# Side-chain edits in a minibinder against an Amycolatopsis DNA nickase

The target was a DNA nickase from Amycolatopsis.

Target sequence: MAAPTRTDLITVITDDHRDVERVFAELESEPGAGDRKDVVDHVIAELVRHSVAEEQLVYRAAREHLDDGDEIADHEIEKHAETEKLMKRLERESPGEPEYEELLGKLIADVRRHIRDEETGLLPRLREACSAGELDQLGERVLAAKKVAPSPRRRI

Starting binder sequence: MSDEEAERRKDELLDRIRNAKTPEERERAIRAYYEFMDAYRRAGGPLFLSPFMQAFEVYAALLAAR

The predicted pose of the binder on its target:
Amino acid sequence: MAAPTRTDLITVITDDHRDVERVFAELESEPGAGDRKDVVDHVIAELVRHSVAEEQLVYRAAREHLDDGDEIADHEIEKHAETEKLMKRLERESPGEPEYEELLGKLIADVRRHIRDEETGLLPRLREACSAGELDQLGERVLAAKKVAPSPRRRI
Amino acid sequence: MSDEEAERRKDELLDRIRNAKTPEERERAIRAYYEFMDAYRRAGGPLFLSPFMQAFEVYAALLAAR
Repeated sequence: MAAPTRTDLITVITDDHRDVERVFAELESEPGAGDRKDVVDHVIAELVRHSVAEEQLVYRAAREHLDDGDEIADHEIEKHAETEKLMKRLERESPGEPEYEELLGKLIADVRRHIRDEETGLLPRLREACSAGELDQLGERVLAAKKVAPSPRRRI
Repeated sequence: MSDEEAERRKDELLDRIRNAKTPEERERAIRAYYEFMDAYRRAGGPLFLSPFMQAFEVYAALLAAR
């Protein structure tokens, strides 16, 4: 018997998007904050974890359910690799330097564009193509993994 | 144990998480991973990961599970 719906994969992914956007807004409102690098390094770590959930579950579902799913998944994984290059550069740089702020601005813009495209394109298509039970099961996998292997908090 | 042997053992433990067929097997594999990493560090082994990286490896293995 299928478990009742509580939080499906698409909701889990979009909740991550809201969390990341909240941090981006904070970064933009406090450009001189003393803990800026810690906040940036933390959101980078969360983006990497979020990307793993997309590659292992979201894009795999796209390959299984959409006629163009393999093309979509390959393209999105390539975009993740490009974003990882920005994140690695940011980890090596220091806040306050012009290059750091430029890279951070580009990361924020690229991630926001990805979120917008995904939420208006791929995610609605998956909601139509996947059963509610499958989406519930996949969402539960992400939530369970987050409980078992939580990301350590910084600055607390 | 050599650093190369420790790396192989770590990877084997992560594979057990990925390939576990039951929740009980997966929980045991996760515990074994953390116990190995802690024992190796306590024995003075130079191969270790921060708590964040250990959590990330387990998280990624859980999501890659079939």

All structures and binding outcomes described here came from a structure prediction model and were not measured.

(1) The first mutant changed the binder's A to R at position 55, L to M at position 63 and A to R at position 64, and predicted binding was far weaker. In the binder's third helix, A55 had rested on target A149 and L63 had nestled among target V52, A53, Q56, V142 and A145, while A64 was peripheral. The mutant could not be placed reliably, and no single edit could be blamed.

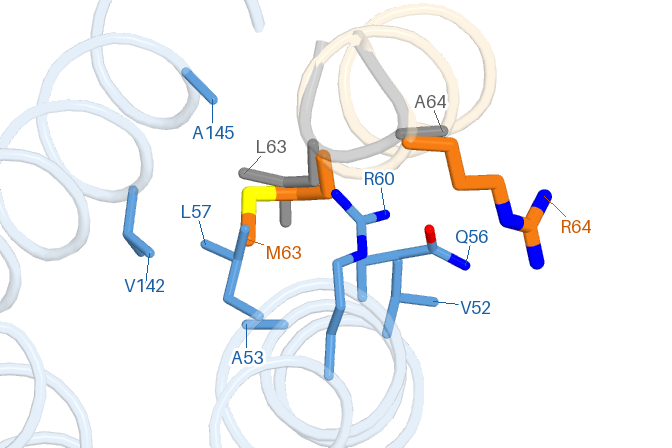
L to M at position 63 and A to R at position 64, overlaid on the earlier pose near target V52, Q56 and V142, with old side chains gray, new ones orange and target residues blue. Here and below, any dashes link polar atoms that lie close in one sampled model; some don't hold up in repeat predictions, and the text doesn't count them.

(2) Combining I to F at position 30, V to H at position 58 and L to R at position 62 was predicted to be severely damaging. Binder I30 had grazed target V148, V58 had met target A149, and L62 had covered target A145 and V148. This nonpolar patch may suit histidine and arginine poorly, although no dependable pose emerged.

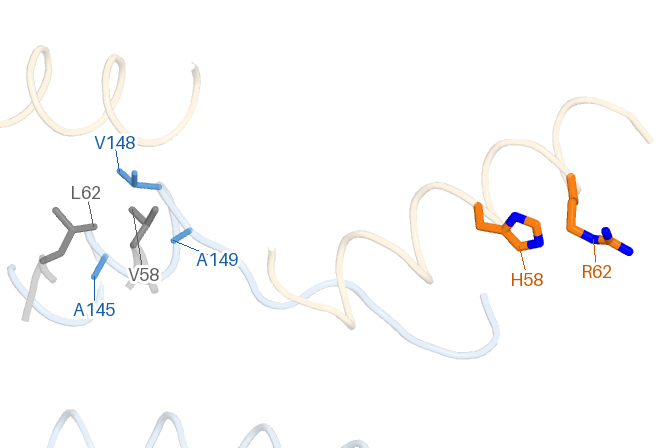
L to R at position 62 and V to H at position 58, on the earlier pose beside target A145, V148 and A149.

(3) L to Q at position 63 with A to L at position 65 was computed to be highly unfavorable. Both original residues had made backbone hydrogen bonds to target R141. The new geometry was uncertain, but putting a polar amide in leucine's largely hydrophobic site was plausibly costly.

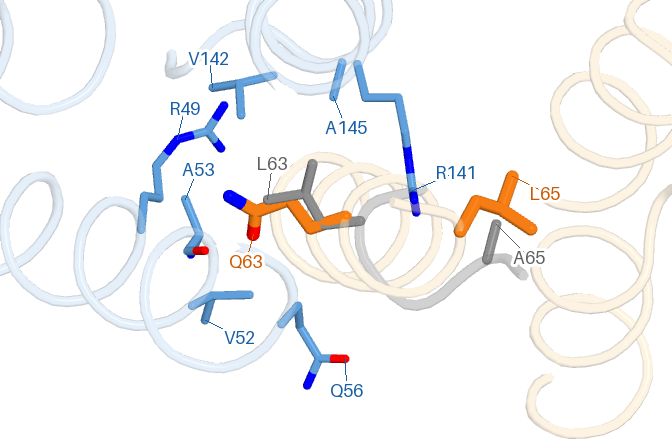
L to Q at position 63 and A to L at position 65, on the earlier pose near target V52 and R141.

(4) With P to E at position 51, predicted binding was much weaker. The proline had only brushed target P152, and the mutant had no reliable pose, so contacts did not explain the loss.

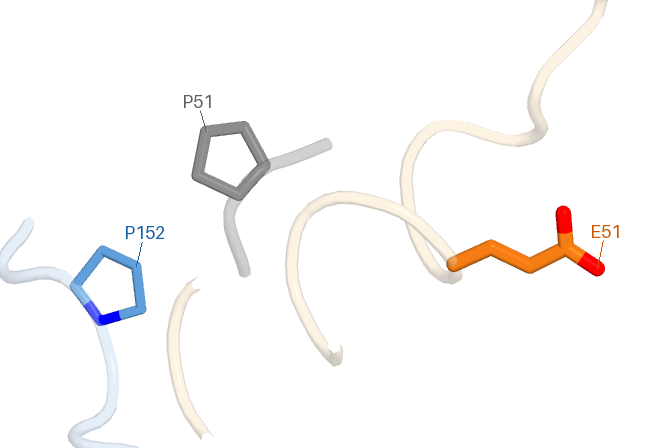
P to E at position 51, on the earlier pose beside target P152.

(5) F to M at position 52 with A to E at position 65 was inferior by the score. Binder F52 had lain against target A45 and P152, and A65 had bonded through its backbone to target R141. Either site could have been disturbed, since the mutant's placement was unresolved.

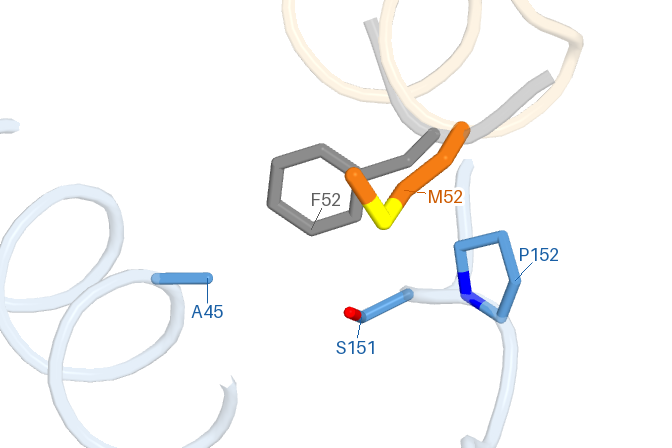
F to M at position 52, on the earlier pose near target A45 and P152.

(6) Pairing P to H at position 51 with L to T at position 63 was predicted to destabilize the complex greatly. Threonine is shorter and more polar than leucine and might cover target V52 and V142 poorly. No trustworthy pose tested this, and losing the proline might also have mattered.

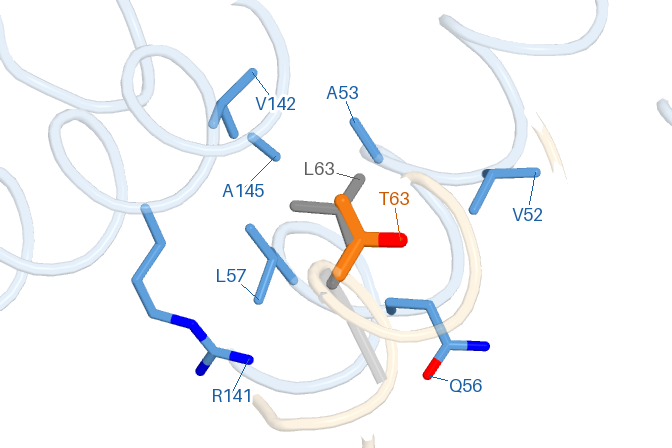
L to T at position 63, on the earlier pose among target V52, A53 and V142.

(7) Y to D at position 59 was predicted to be very damaging. The tyrosine had leaned on target R49, A145 and K146, whereas the mutant found no convincing placement. Despite the nearby positive charges, this site apparently valued a broad ring above a short acid.

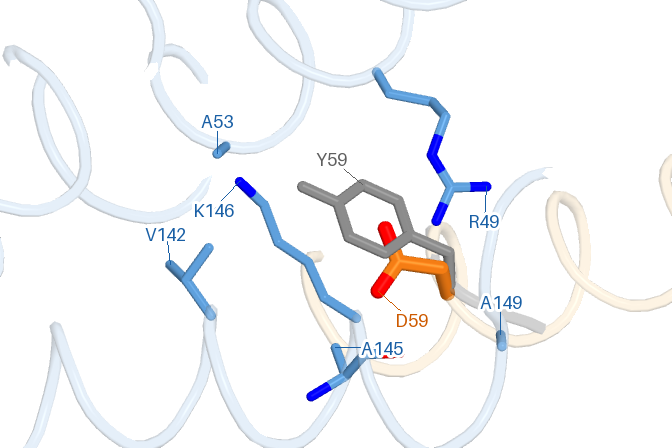
Y to D at position 59, on the earlier pose near target R49, A145 and K146.

(8) With P to S at position 46, F to K at position 56 and Y to F at position 59, predicted binding was stronger, and this mutant replaced the starting sequence as the working design. Binder K56 retained contact with target V48 and V52 and formed a salt bridge with target E84, using both lysine's hydrocarbon stem and its charged tip. Binder F59 kept the tyrosine's partners and added target V52 and A149, while S46, in a loop, made no lasting contact. The pose also shifted: binder I30 and Y34 reached target P150, and binder S50 hydrogen-bonded to target E91. Binder F52, V58 and A65 lost their respective links to target P152, A149 and R141. The gain could not be assigned to one edit.

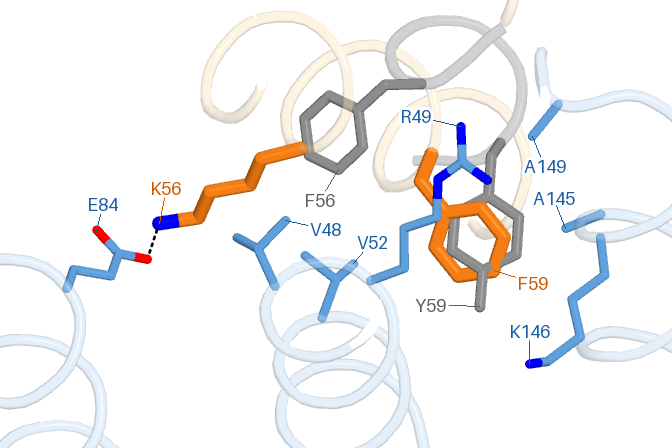
Y to F at position 59 and F to K at position 56, with target V48, V52, E84 and A149.

(9) A mutant carrying F to M at position 59, L to V at position 63 and A to H at position 64 was far inferior by the score. Binder M59 lacked the ring's contacts with target K146 and A149, and V63 withdrew from target V52, A53, V142 and A145. A new hydrogen bond from binder H64 to target Q56 seemingly could not offset the thinner packing.

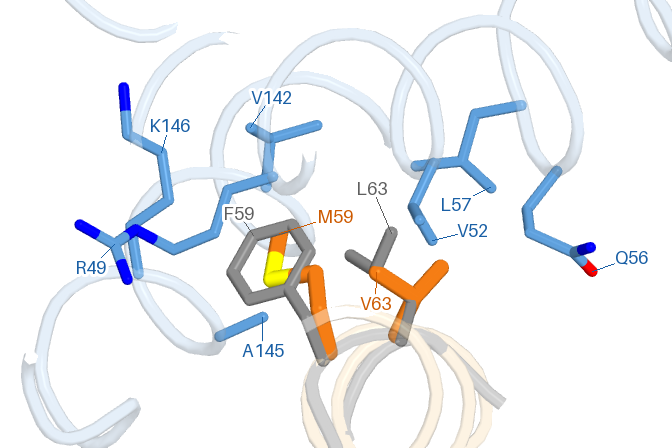
F to M at position 59 and L to V at position 63, with target R49, V52 and Q56.

(10) R to Q at position 26 with E to Q at position 27 was predicted to be advantageous, and both edits were retained. Neither second-helix position had steadily touched the target before. Now binder Q26 rested against target V148 and Q27 skimmed it, perhaps because neutral side chains approach a nonpolar surface more readily.

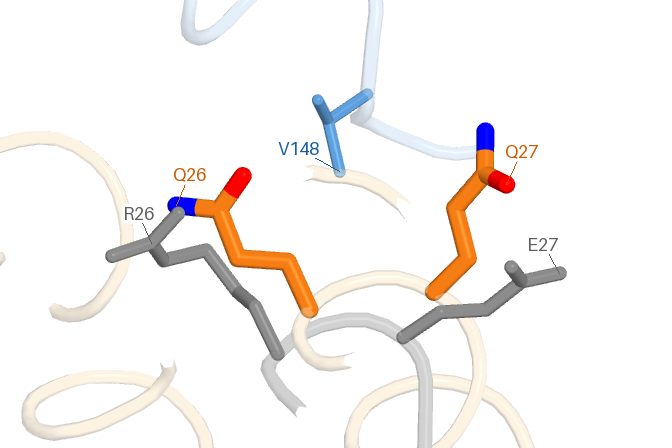
R to Q at position 26 and E to Q at position 27, beside target V148.

(11) Changing F to P at position 59 was computed to be strongly unfavorable. It removed a ring spanning target R49, V52, A145, K146 and A149, and left no credible pose. Proline, lacking a backbone amide hydrogen, may also have disrupted the binder's third helix.

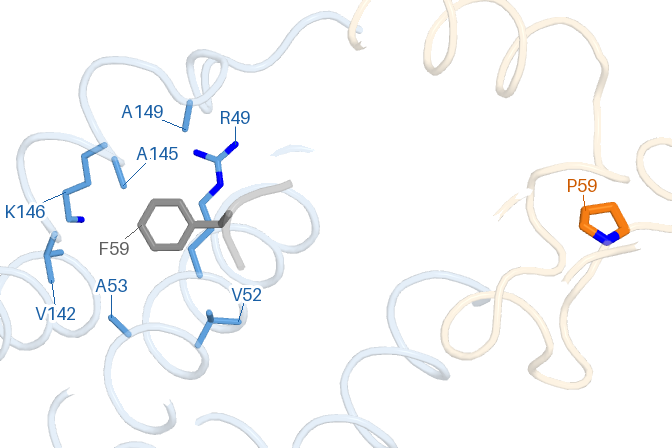
F to P at position 59, on the earlier pose among target R49, V52 and A145.

(12) Q to R at position 27, K to S at position 56 and L to K at position 62 together made predicted binding far weaker. The mutant's arrangement was uncertain, but serine could not reproduce the salt bridge to target E84. The new positive charges also fell where the binder had faced nonpolar target residues, notably V148.

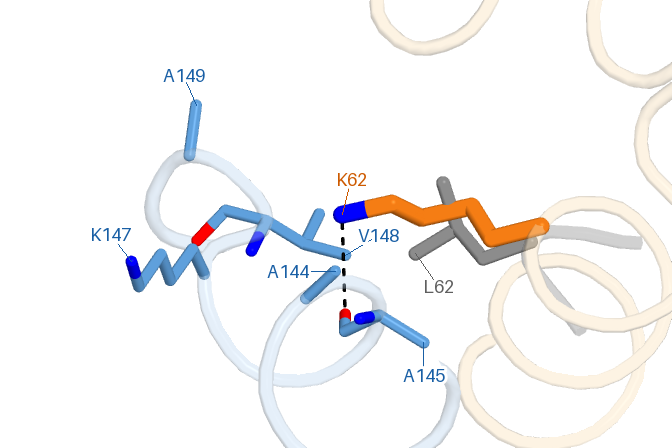
L to K at position 62, with target A145, V148 and A149.

(13) V to I at position 58 with L to Y at position 63 was predicted to destabilize the complex. Binder I58 lost valine's faint touch on target P150, while Y63 kept leucine's partners and added target Q56 and L57. Elsewhere, binder I30, S50 and K56 lost their respective links to target P150, E91 and V148, suggesting that the added bulk displaced the binder.

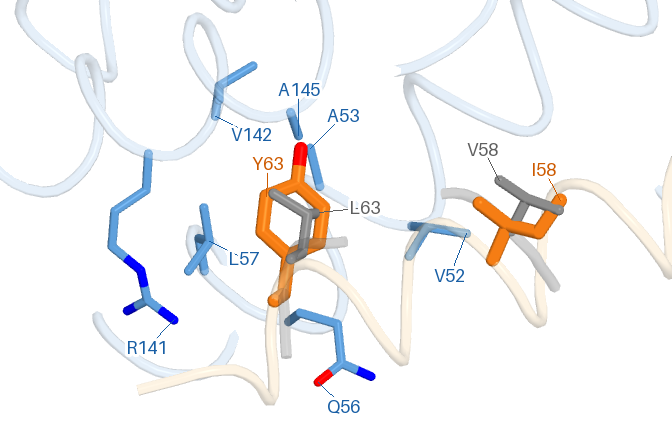
L to Y at position 63 and V to I at position 58, with target V52, Q56 and L57.

(14) F to L at position 52 was predicted to stabilize the complex and entered the working design. Like phenylalanine, leucine contacted target I44, V48, M87 and K88 and made a backbone hydrogen bond to target E91, but it traded packing on target E84 and E91 for A45. Binder M53 and K56 now settled against target E84, possibly because the smaller side chain made room.

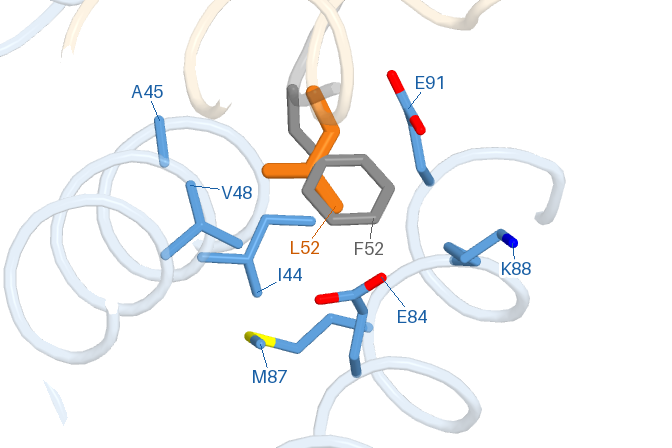
F to L at position 52, among target I44, A45, V48 and M87.

(15) The edit F to W at position 59 was predicted to be tolerated, without a clear gain, and was not kept. Tryptophan added a hydrogen bond to the backbone of target R49 and a contact with target V142. These were perhaps offset as binder L52 left target K88 and binder L62 left target A145.

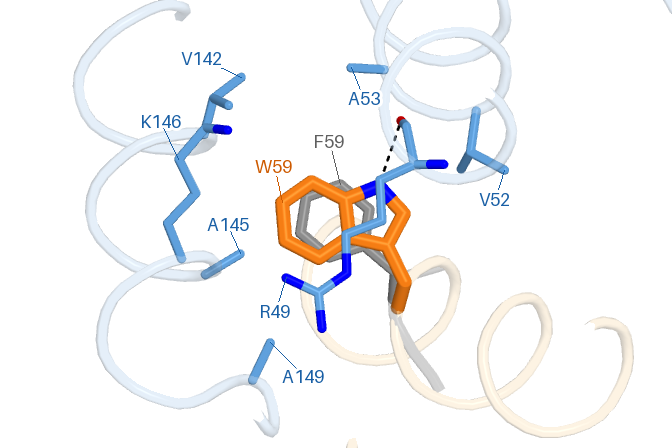
F to W at position 59, with target R49, V142 and A145.

(16) After P to Q at position 23, predicted binding was essentially unchanged, and proline stayed. Glutamine lay more fully against target V148, but binder L52 lost contact with target K88.

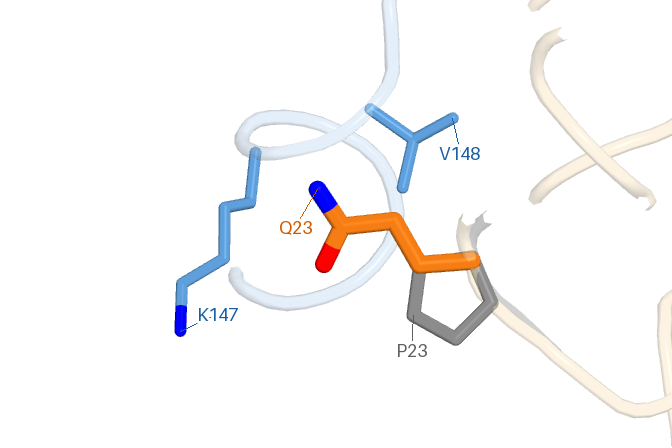
P to Q at position 23, beside target K147 and V148.

(17) A to R at position 60 was computed to be roughly neutral, leaving the working design as it was. Arginine reached target V52, while target Q56 lost both its hydrogen bond with the binder backbone here and its contact with binder L63, apparently an even exchange.

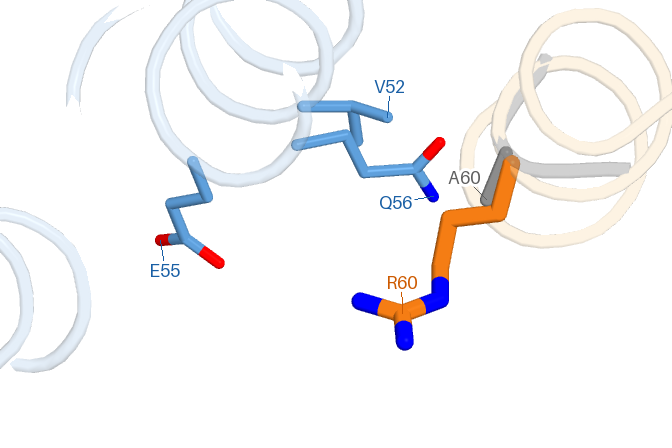
A to R at position 60, with target V52, E55 and Q56.

The best design was mutant 14, which carried S46, K56 and F59 from mutant 8, Q26 and Q27 from mutant 10, and its own L52. Its interface was modelled with confidence, and its predicted binding was far stronger than that of the starting design.

Final binder sequence: MSDEEAERRKDELLDRIRNAKTPEEQQRAIRAYYEFMDAYRRAGGSLFLSPLMQAKEVFAALLAAR

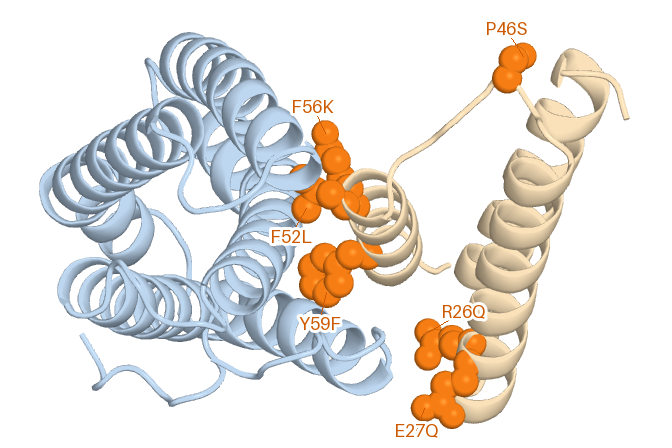
The whole final complex, with the target pale blue, the binder pale orange and side chains that differ from the start as orange spheres.

Overall, the predictions favored an interface carried by a mostly hydrophobic face of the binder's third helix. Position 52 preferred leucine to phenylalanine against target I44, V48 and M87. Position 59 suited an aromatic ring, phenylalanine or tryptophan, between target R49 and K146. Leucine remained the choice at position 62, over target A145, V148 and A149, and at position 63, between target V52 and V142. Polar support came from binder K56 at target E84, binder S50 at target E91, and backbone hydrogen bonds to target Q56, E91 and R141. From the second helix, neutral Q26 met target V148, while I30 and Y34 covered target P150.

The predictions most directly disfavored aspartate or proline at binder position 59 and glutamate in place of P51. Every mutant that replaced L63 or put a positive charge at position 62 also fared worse, although those edits were never tested alone. Extra contacts brought no predicted benefit when larger side chains gained them at the expense of contacts elsewhere.